# Side-chain swaps in a minibinder against a MaoC-like dehydratase

The target is a putative bacterial dehydratase with a MaoC-like domain: MPGRHFEDFCIGDVIESEGATLTDSQIMDFALRFDPQPFHMDAVAAADGPFQGLIASGFHTLSLTFRLIRDTGIITGTSLGGSGMDELRWLRPVRPGDTIRARVEVVETIPSRRGDRGTVRLAYTTLNQRGEPVMTCIMNHIVAGRTVAV

The starting design is a 94-residue helical minibinder: GDQEFRDRLADTFFLSAESAQNADLDEVERMLQKMQDVFAELYGKRDAYYAEYGAQFGSGDAAAAAFFQTPESRALADQFKKDFNEFMAYMESQ

Predicted complex (target, then binder):
């Protein structure tokens, strides 16, 4: 199914993803590539640390959040990329066995001067299985308009 | 190997396969290192926060949540955001 075009996004629209459960192996694998810290990679050292166990890298939480929204299909075939992120906040740690899901709200739509595309600003909230926010940001998505035929 | 890493980049960061194939991996590693350095500093500040204030909290998670409300943690999140935006601009130009 193709995703939404720029004109299909309305301020106040809410999109919610499915959940993803993080496993210890996923947390350690991500960290080995992108954020190699003992408390993300070494369960023995992490158990003796101040937070008593492995935690996911904030980079992992961010990346998985974006994937969860991509997997809803809302911009499949209509994304022209991003122009950056704003107001990033990490709020709570994420641990093995936690399930996160993403909720986004359309907070701004900005048409291009040519009218062939626009920027959709989505306010992301990543929630754990208890409904607690673990991360928030605003992501700027460049999205094709319905009339990108020329 | 390098191909597995390029595949992981594309999957992780919403990148086209073409951008991931065209990217200079030395530049990618440099930009990732900048972001990792921000995380290392953030985690060091978190641990220092816990050492000083942790006795006030019933759990490590509560202490971490409190740390994330501090201006210092938010400034480091802003620095990561700047570095991430630079990385994404580079990748999208490839």
């Amino acid at each position: 199914m193709p995703g939404r075009h720029f004109e299909d996004f309305c301020i106040g629209d809410v999109i919610e993803s499915e959940g993803a459960t993080l496993t210890d192996s996923q947390i350690m694998d991500f960290a080995l590539r992108f954020d190699p810290q003992p408390f993300h990679m070494d369960a023995v050292a992490a158990a003796d640390g101040p937070f008593q166990g492995l935690i996911a890298s904030g980079f992992h939480t961010l990346s998985l959040t974006f994937r969860l929204i991509r997997d809803t299909g809302i911009i499949t075939g209509t994304s022209l990329g991003g122009s950056g992120m704003d107001e990033l906040r990490w709020l709570r740690p994420v641990r093995p066995g936690d399930t996160i899901r993403a909720r986004v709200e359309v907070v701004e739509t900005i048409p291009s001067r040519r009218g062939d595309r626009g920027t959709v600003r989505l306010a992301y909230t990543t929630l754990n299985q208890r409904g607690e926010p673990v991360m928030t940001c605003i992501m700027n998505h460049i999205v094709a308009g319905r009339t990108v035929a020329v | 190997g390098d191909q597995e890493f390029r595949d992981r980049l594309a999957d992780t960061f919403f990148l086209s396969a073409e951008s991931a194939q065209n990217a200079d991996l030395d530049e990618v590693e440099r930009m990732l290192q900048k972001m990792q350095d921000v995380f290392a500093e953030l985690y060091g500040k978190r641990d220092a926060y816990y050492a000083e204030y942790g006795a006030q909290f019933g759990s490590g998670d509560a202490a971490a949540a409190a740390f994330f409300q501090t201006p210092e943690s938010r400034a480091l999140a802003d620095q990561f955001k700047k570095d991430f935006n630079e990385f994404m601009a580079y990748m999208e130009s490839q």

The site combines a hydrophobic helical surface (target Phe34, Phe59, Leu62 and Phe66) with a strand bearing Leu88, Arg89 and Trp90. Target loops add Pro50, Phe51, Met85 and Pro93, as well as the positively charged Arg92 and Arg95. All structures and outcomes described here are computed predictions, untested by experiment. Each candidate is made from, and compared with, the incumbent, meaning the best design so far.

## 1. Asp61 to Ser

In binder helix 4, Asp61 rests against target Pro93 and forms a salt bridge with Arg95. Swapping it for serine is expected to hurt, so the starting design stays. The candidate cannot be placed reliably on the target, but a short, neutral serine would presumably forfeit the charge pairing.

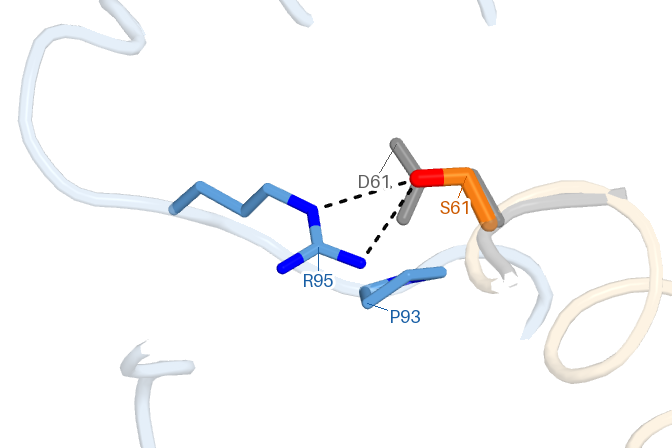
Asp61 to Ser beside target Pro93 and Arg95, with the old side chain in gray, the new one in orange and target residues in blue. Throughout, dashed lines are the polar contacts of just the one model drawn; some don't hold up in repeat predictions, and the text doesn't count them.

## 2. Phe39 to Leu

The binder's Phe39, in helix 3, touches target Asp35, Gly58, Phe59 and Trp90. Leucine is expected to help greatly, and this candidate becomes the incumbent. Leu39 keeps the contacts with target Phe59 and Trp90, while binder Tyr43 and Asn85 gain packing against target Asp35 and Met85, respectively. A smaller hydrophobic side chain may relieve crowding and let the binder settle closer.

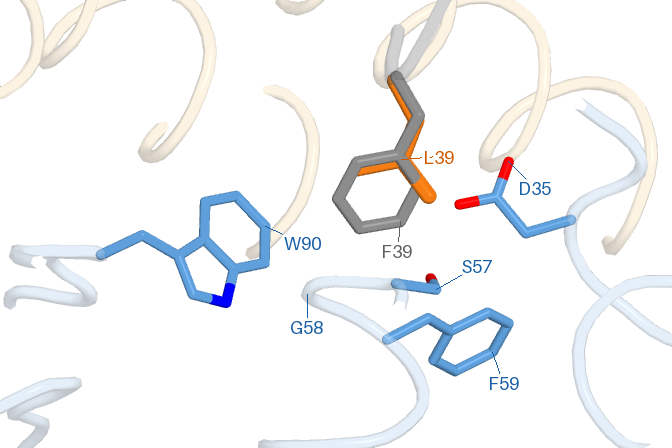
Phe39 to Leu among target Asp35, Gly58, Phe59 and Trp90.

## 3. Ala77 to Phe

Ala77, in binder helix 5, lies against target Trp90. The swap is expected to hurt badly and is dropped. No dependable bound structure emerges; a likely explanation is that the space beside the tryptophan admits a methyl group but not a ring.

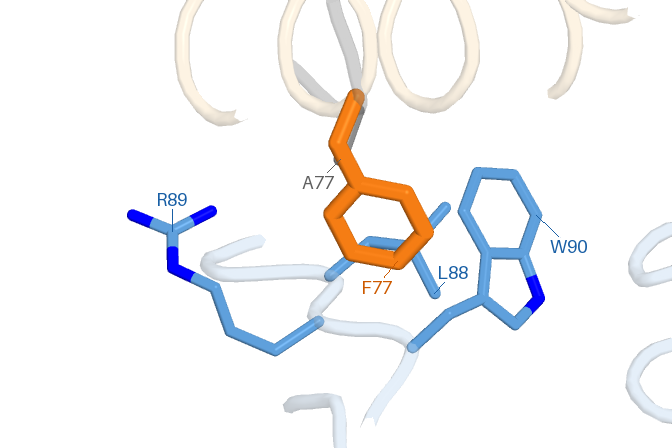
Ala77 to Phe, overlaid on the earlier design's pose, near target Leu88, Arg89 and Trp90.

## 4. Glu4 to Trp

Glu4, in binder helix 1, makes no lasting contact with the target. Tryptophan here is expected to hurt, and the incumbent stands. The new ring meets target Arg33, but binder Arg8 loses its salt bridge to target Asp29 and its contact with Phe34. The added bulk appears to displace more useful interactions than it supplies.

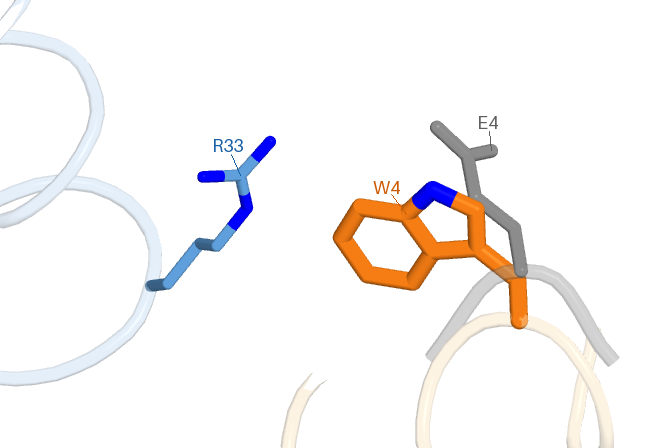
Glu4 to Trp beside target Arg33.

## 5. Ala62 to Asp

In binder helix 4, Ala62 has no consistent partner on the target. Aspartate is expected to help and is carried forward. It forms a salt bridge with target Arg92, although binder Leu39 loses touch with target Phe59. The gain probably comes from placing a negative charge opposite a basic loop.

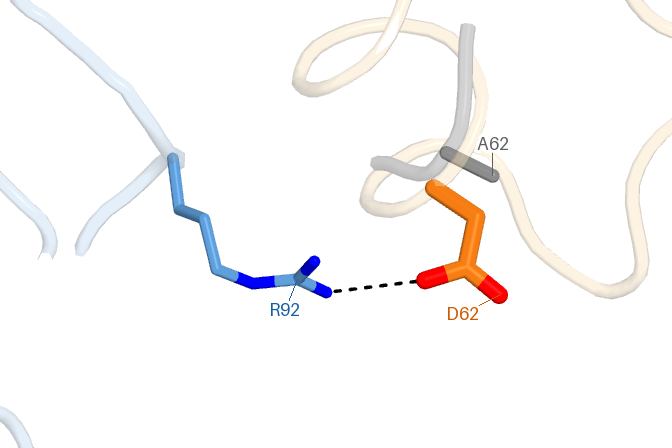
Ala62 to Asp beside target Arg92.

## 6. Phe68 to Tyr

Phe68, also in binder helix 4, covers target Trp90, Leu91 and Arg92. Little difference is expected from tyrosine, so phenylalanine stays. The new ring touches the same residues, suggesting that the aromatic surface does the work and the hydroxyl is merely tolerated.

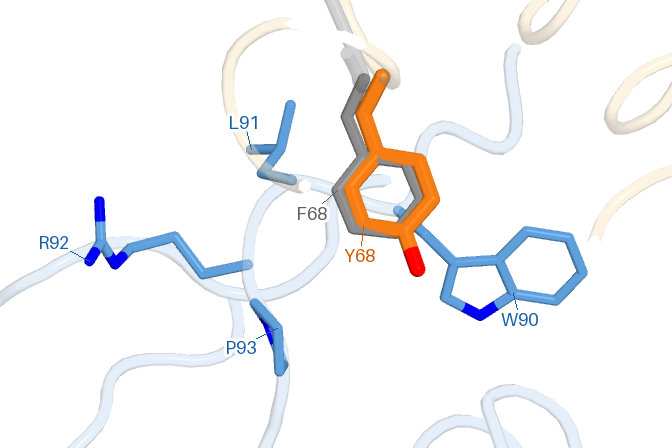
Phe68 to Tyr with target Trp90, Leu91, Arg92 and Pro93.

## 7. Gly60 to Pro and Arg74 to His

Gly60, in binder helix 4, only grazes target Phe51, while Arg74, in helix 5, lies against the like-charged target Arg89. Together the swaps are expected to help, and both enter the incumbent. Pro60 packs against target Pro50 and Phe51, and His74 keeps the Arg89 contact without the close pairing of positive charges. Added packing, reduced repulsion or both could be responsible, since neither swap is tested alone.

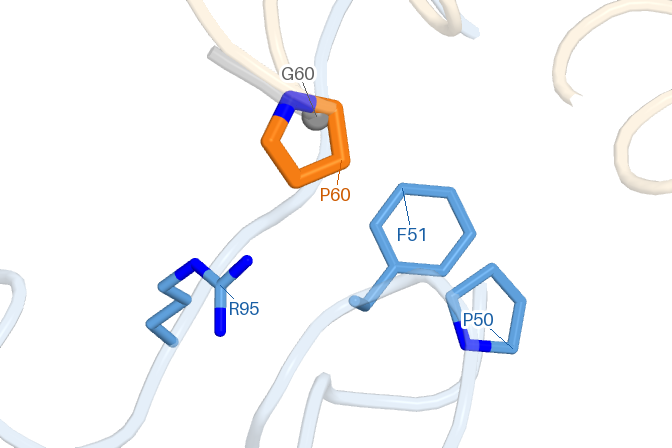
Gly60 to Pro near target Pro50, Phe51 and Arg95.

## 8. Arg8 to Lys and Glu92 to Ser

Arg8, in binder helix 1, pairs with target Asp29 and touches Phe34; Glu92, in binder helix 5, brushes target Gly82. The combination is expected to be neutral and is not kept. Lys8 preserves both interactions and reaches target Arg33, which binder Phe5 releases, while Ser92 has no stable contact. Lysine seems an adequate source of positive charge, and the glutamate probably contributes little.

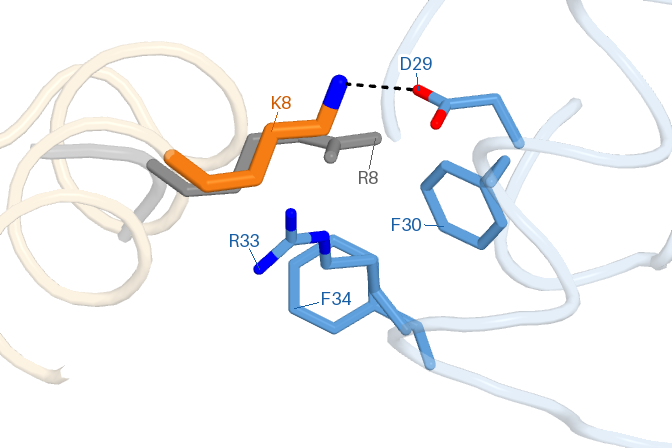
Arg8 to Lys among target Asp29, Phe30, Arg33 and Phe34.

## 9. Phe80 to Leu

From binder helix 5, Phe80 reaches target Phe59, Leu62, Leu88 and Trp90. Leucine is expected to hurt severely, leaving the incumbent in place. It retains only Phe59 and Trp90. Binder Phe13 and Leu32 also lose target Phe59, and binder Thr12 loses its backbone hydrogen bond to target Ser63. Leucine probably underfills the space between the target's helix and strand, and new contacts from binder Thr12 and Leu39 to target Phe30 and Phe59 do not compensate.

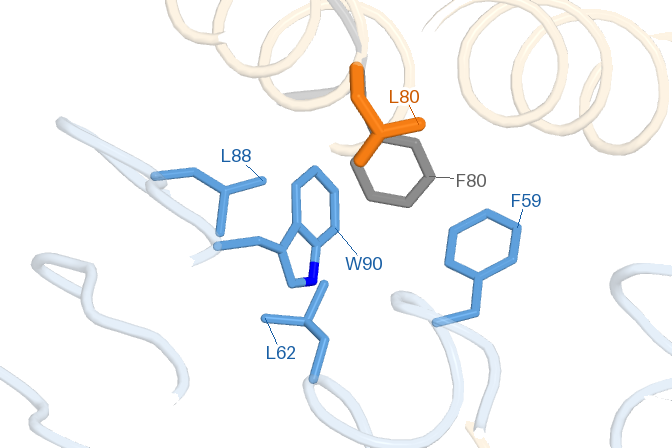
Phe80 to Leu among target Phe59, Leu62, Leu88 and Trp90.

## 10. Asp61 to Ile and Phe68 to Ile

In binder helix 4, Asp61 engages target Pro93 and Arg95, and Phe68 spans target Trp90 through Arg92. This pair of swaps is expected to hurt greatly and is discarded. Ile61 touches target Phe51 instead, with no salt bridge, and Ile68 keeps only Leu91. Backbone hydrogen bonds to target Ser63 and Arg67 disappear, as does binder Tyr50's contact with target Pro50. Lost charge and lost aromatic surface are both plausible causes, but their shares cannot be separated.

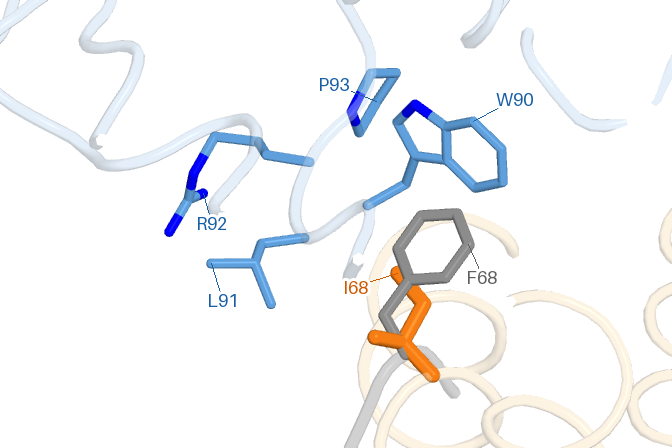
Phe68 to Ile with target Trp90, Leu91, Arg92 and Pro93.

## 11. Ala65 to Tyr

Ala65, in binder helix 4, touches target Arg92. The swap is expected neither to help nor to hurt, and alanine remains. Tyrosine contacts both target Leu91 and Arg92, but the salt bridge from binder Asp62 is lost, along with contacts to target Ser63 and Pro93. Gains and losses may simply cancel.

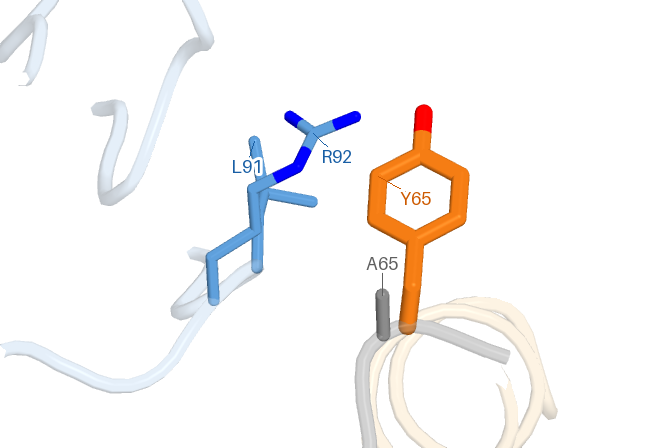
Ala65 to Tyr beside target Leu91 and Arg92.

## 12. Phe14 to Gly and Pro60 to Gln

Phe14, in a binder loop, lies across target Phe66, Arg67 and Arg70, while binder Pro60 meets target Pro50 and Phe51. No appreciable change is expected, and neither swap is retained. Gly14 scarcely reaches Arg70, and polar contacts to target Ser63 and Arg67 vanish. Gln60 keeps Phe51 and hydrogen-bonds to target Gln52, while binder Leu39 gains target Asp35. These additions may offset the losses, or Phe14 may matter less than its contacts suggest.

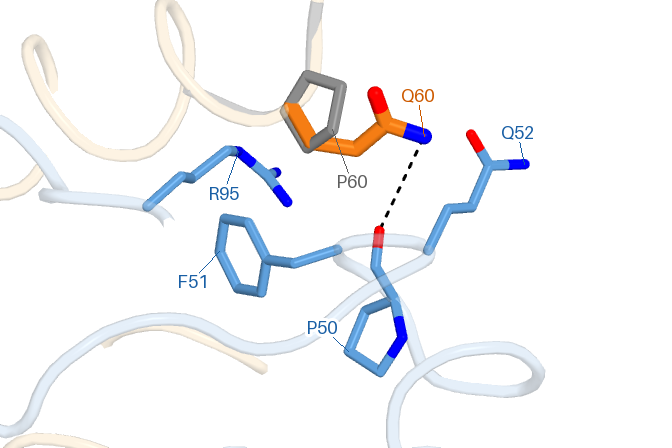
Pro60 to Gln near target Pro50, Phe51, Gln52 and Arg95.

## 13. Tyr43 to Gln

Tyr43, in binder helix 3, hydrogen-bonds to target Asp35 and His40 and packs against these and target Gln37 and Phe39. Glutamine is expected to make little difference, so the incumbent holds. Gln43 retains only target Phe39, and binder Pro60 loses target Pro50, while binder Leu39 gains target Asp35 and Phe59. The contacts do not readily explain why the losses cost so little.

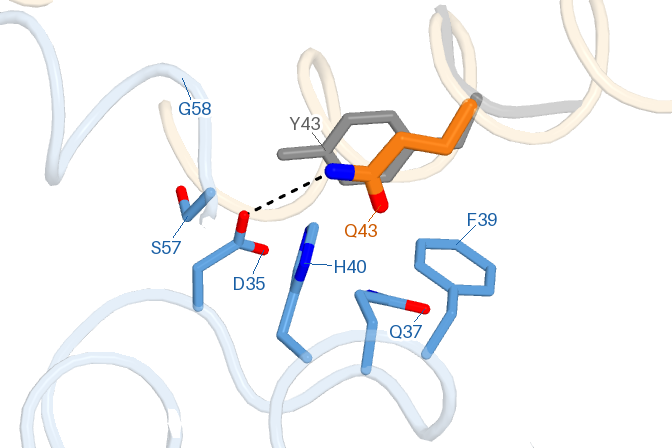
Tyr43 to Gln among target Asp35, Gln37, Phe39 and His40.

## 14. Phe84 to Ile

Phe84, in binder helix 5, contacts target Phe59, Leu62, Phe66 and Met85. The expected effect is negligible, and the swap is not adopted. Isoleucine touches only Phe59, which suggests that the ring's wider reach is dispensable here, unlike at binder position 80, one turn away.

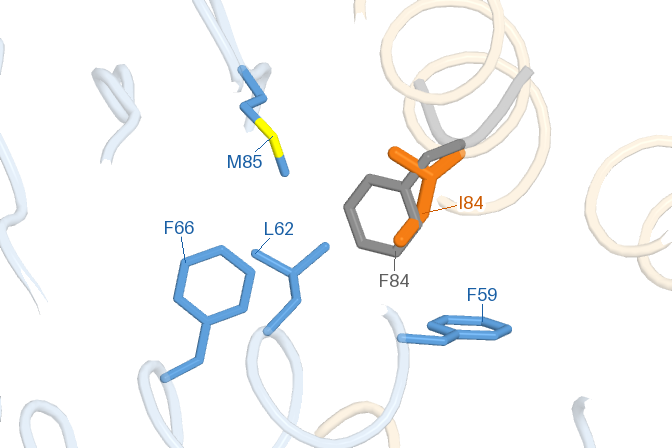
Phe84 to Ile among target Phe59, Leu62, Phe66 and Met85.

## 15. Arg46 to Ile

Arg46, in binder helix 3, leans on target Phe51. This candidate is expected to fare about as well as the incumbent, which stays. Isoleucine keeps the contact, suggesting that nonpolar surface matters here more than charge. Binder Tyr43 and Asp47 take over contacts with that target loop from Ala64 and Pro60, and the hydrogen bond to target Ser63 is lost.

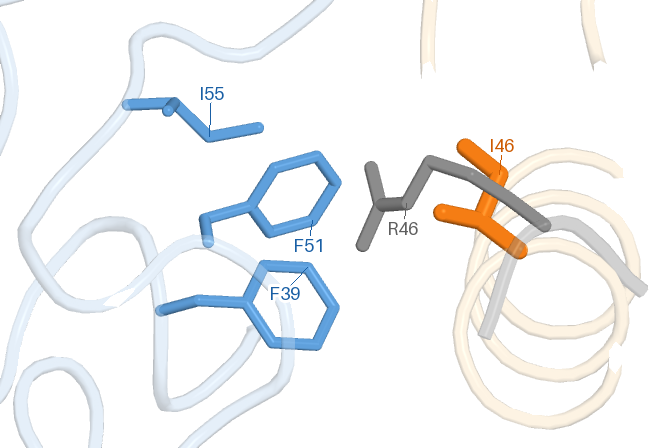
Arg46 to Ile near target Phe39, Phe51 and Ile55.

## What the predictions favor

The best design overall carries Phe39 to Leu, Gly60 to Pro, Ala62 to Asp and Arg74 to His, and ranks far above the start: GDQEFRDRLADTFFLSAESAQNADLDEVERMLQKMQDVLAELYGKRDAYYAEYGAQFGSPDDAAAAFFQTPESHALADQFKKDFNEFMAYMESQ

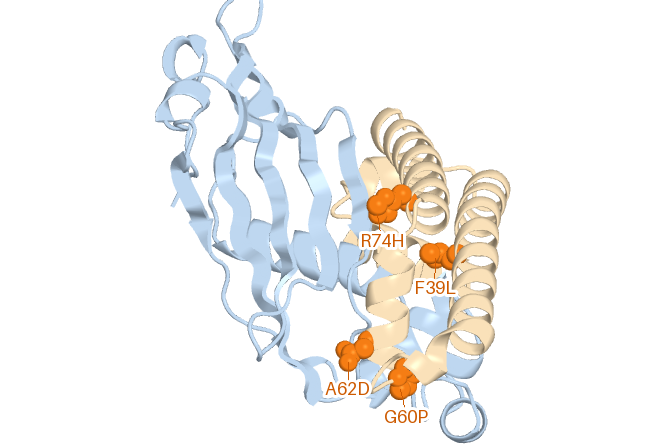
The final complex, with the target in pale blue, the binder in pale orange and side chains that differ from the start as orange spheres.

The predictions favor a closely fitted hydrophobic core around target Phe59 and Trp90. On the binder, this means phenylalanine at 80, an aromatic ring at 68, leucine rather than phenylalanine at 39, and a small residue at 77. Beside that core, they favor aspartates at binder positions 61 and 62, facing target Arg95 and Arg92. Binder Pro60 and His74 are favored as a pair, opposite target Phe51 and Arg89.

Binder positions 43, 46, 65 and 84 tolerate the alternatives tried, so extensive contact alone does not make a residue essential. The changes to avoid are adding bulk at binder positions 4 or 77, shrinking Phe80, and removing the charge at 61, whether alone or together with the ring at 68.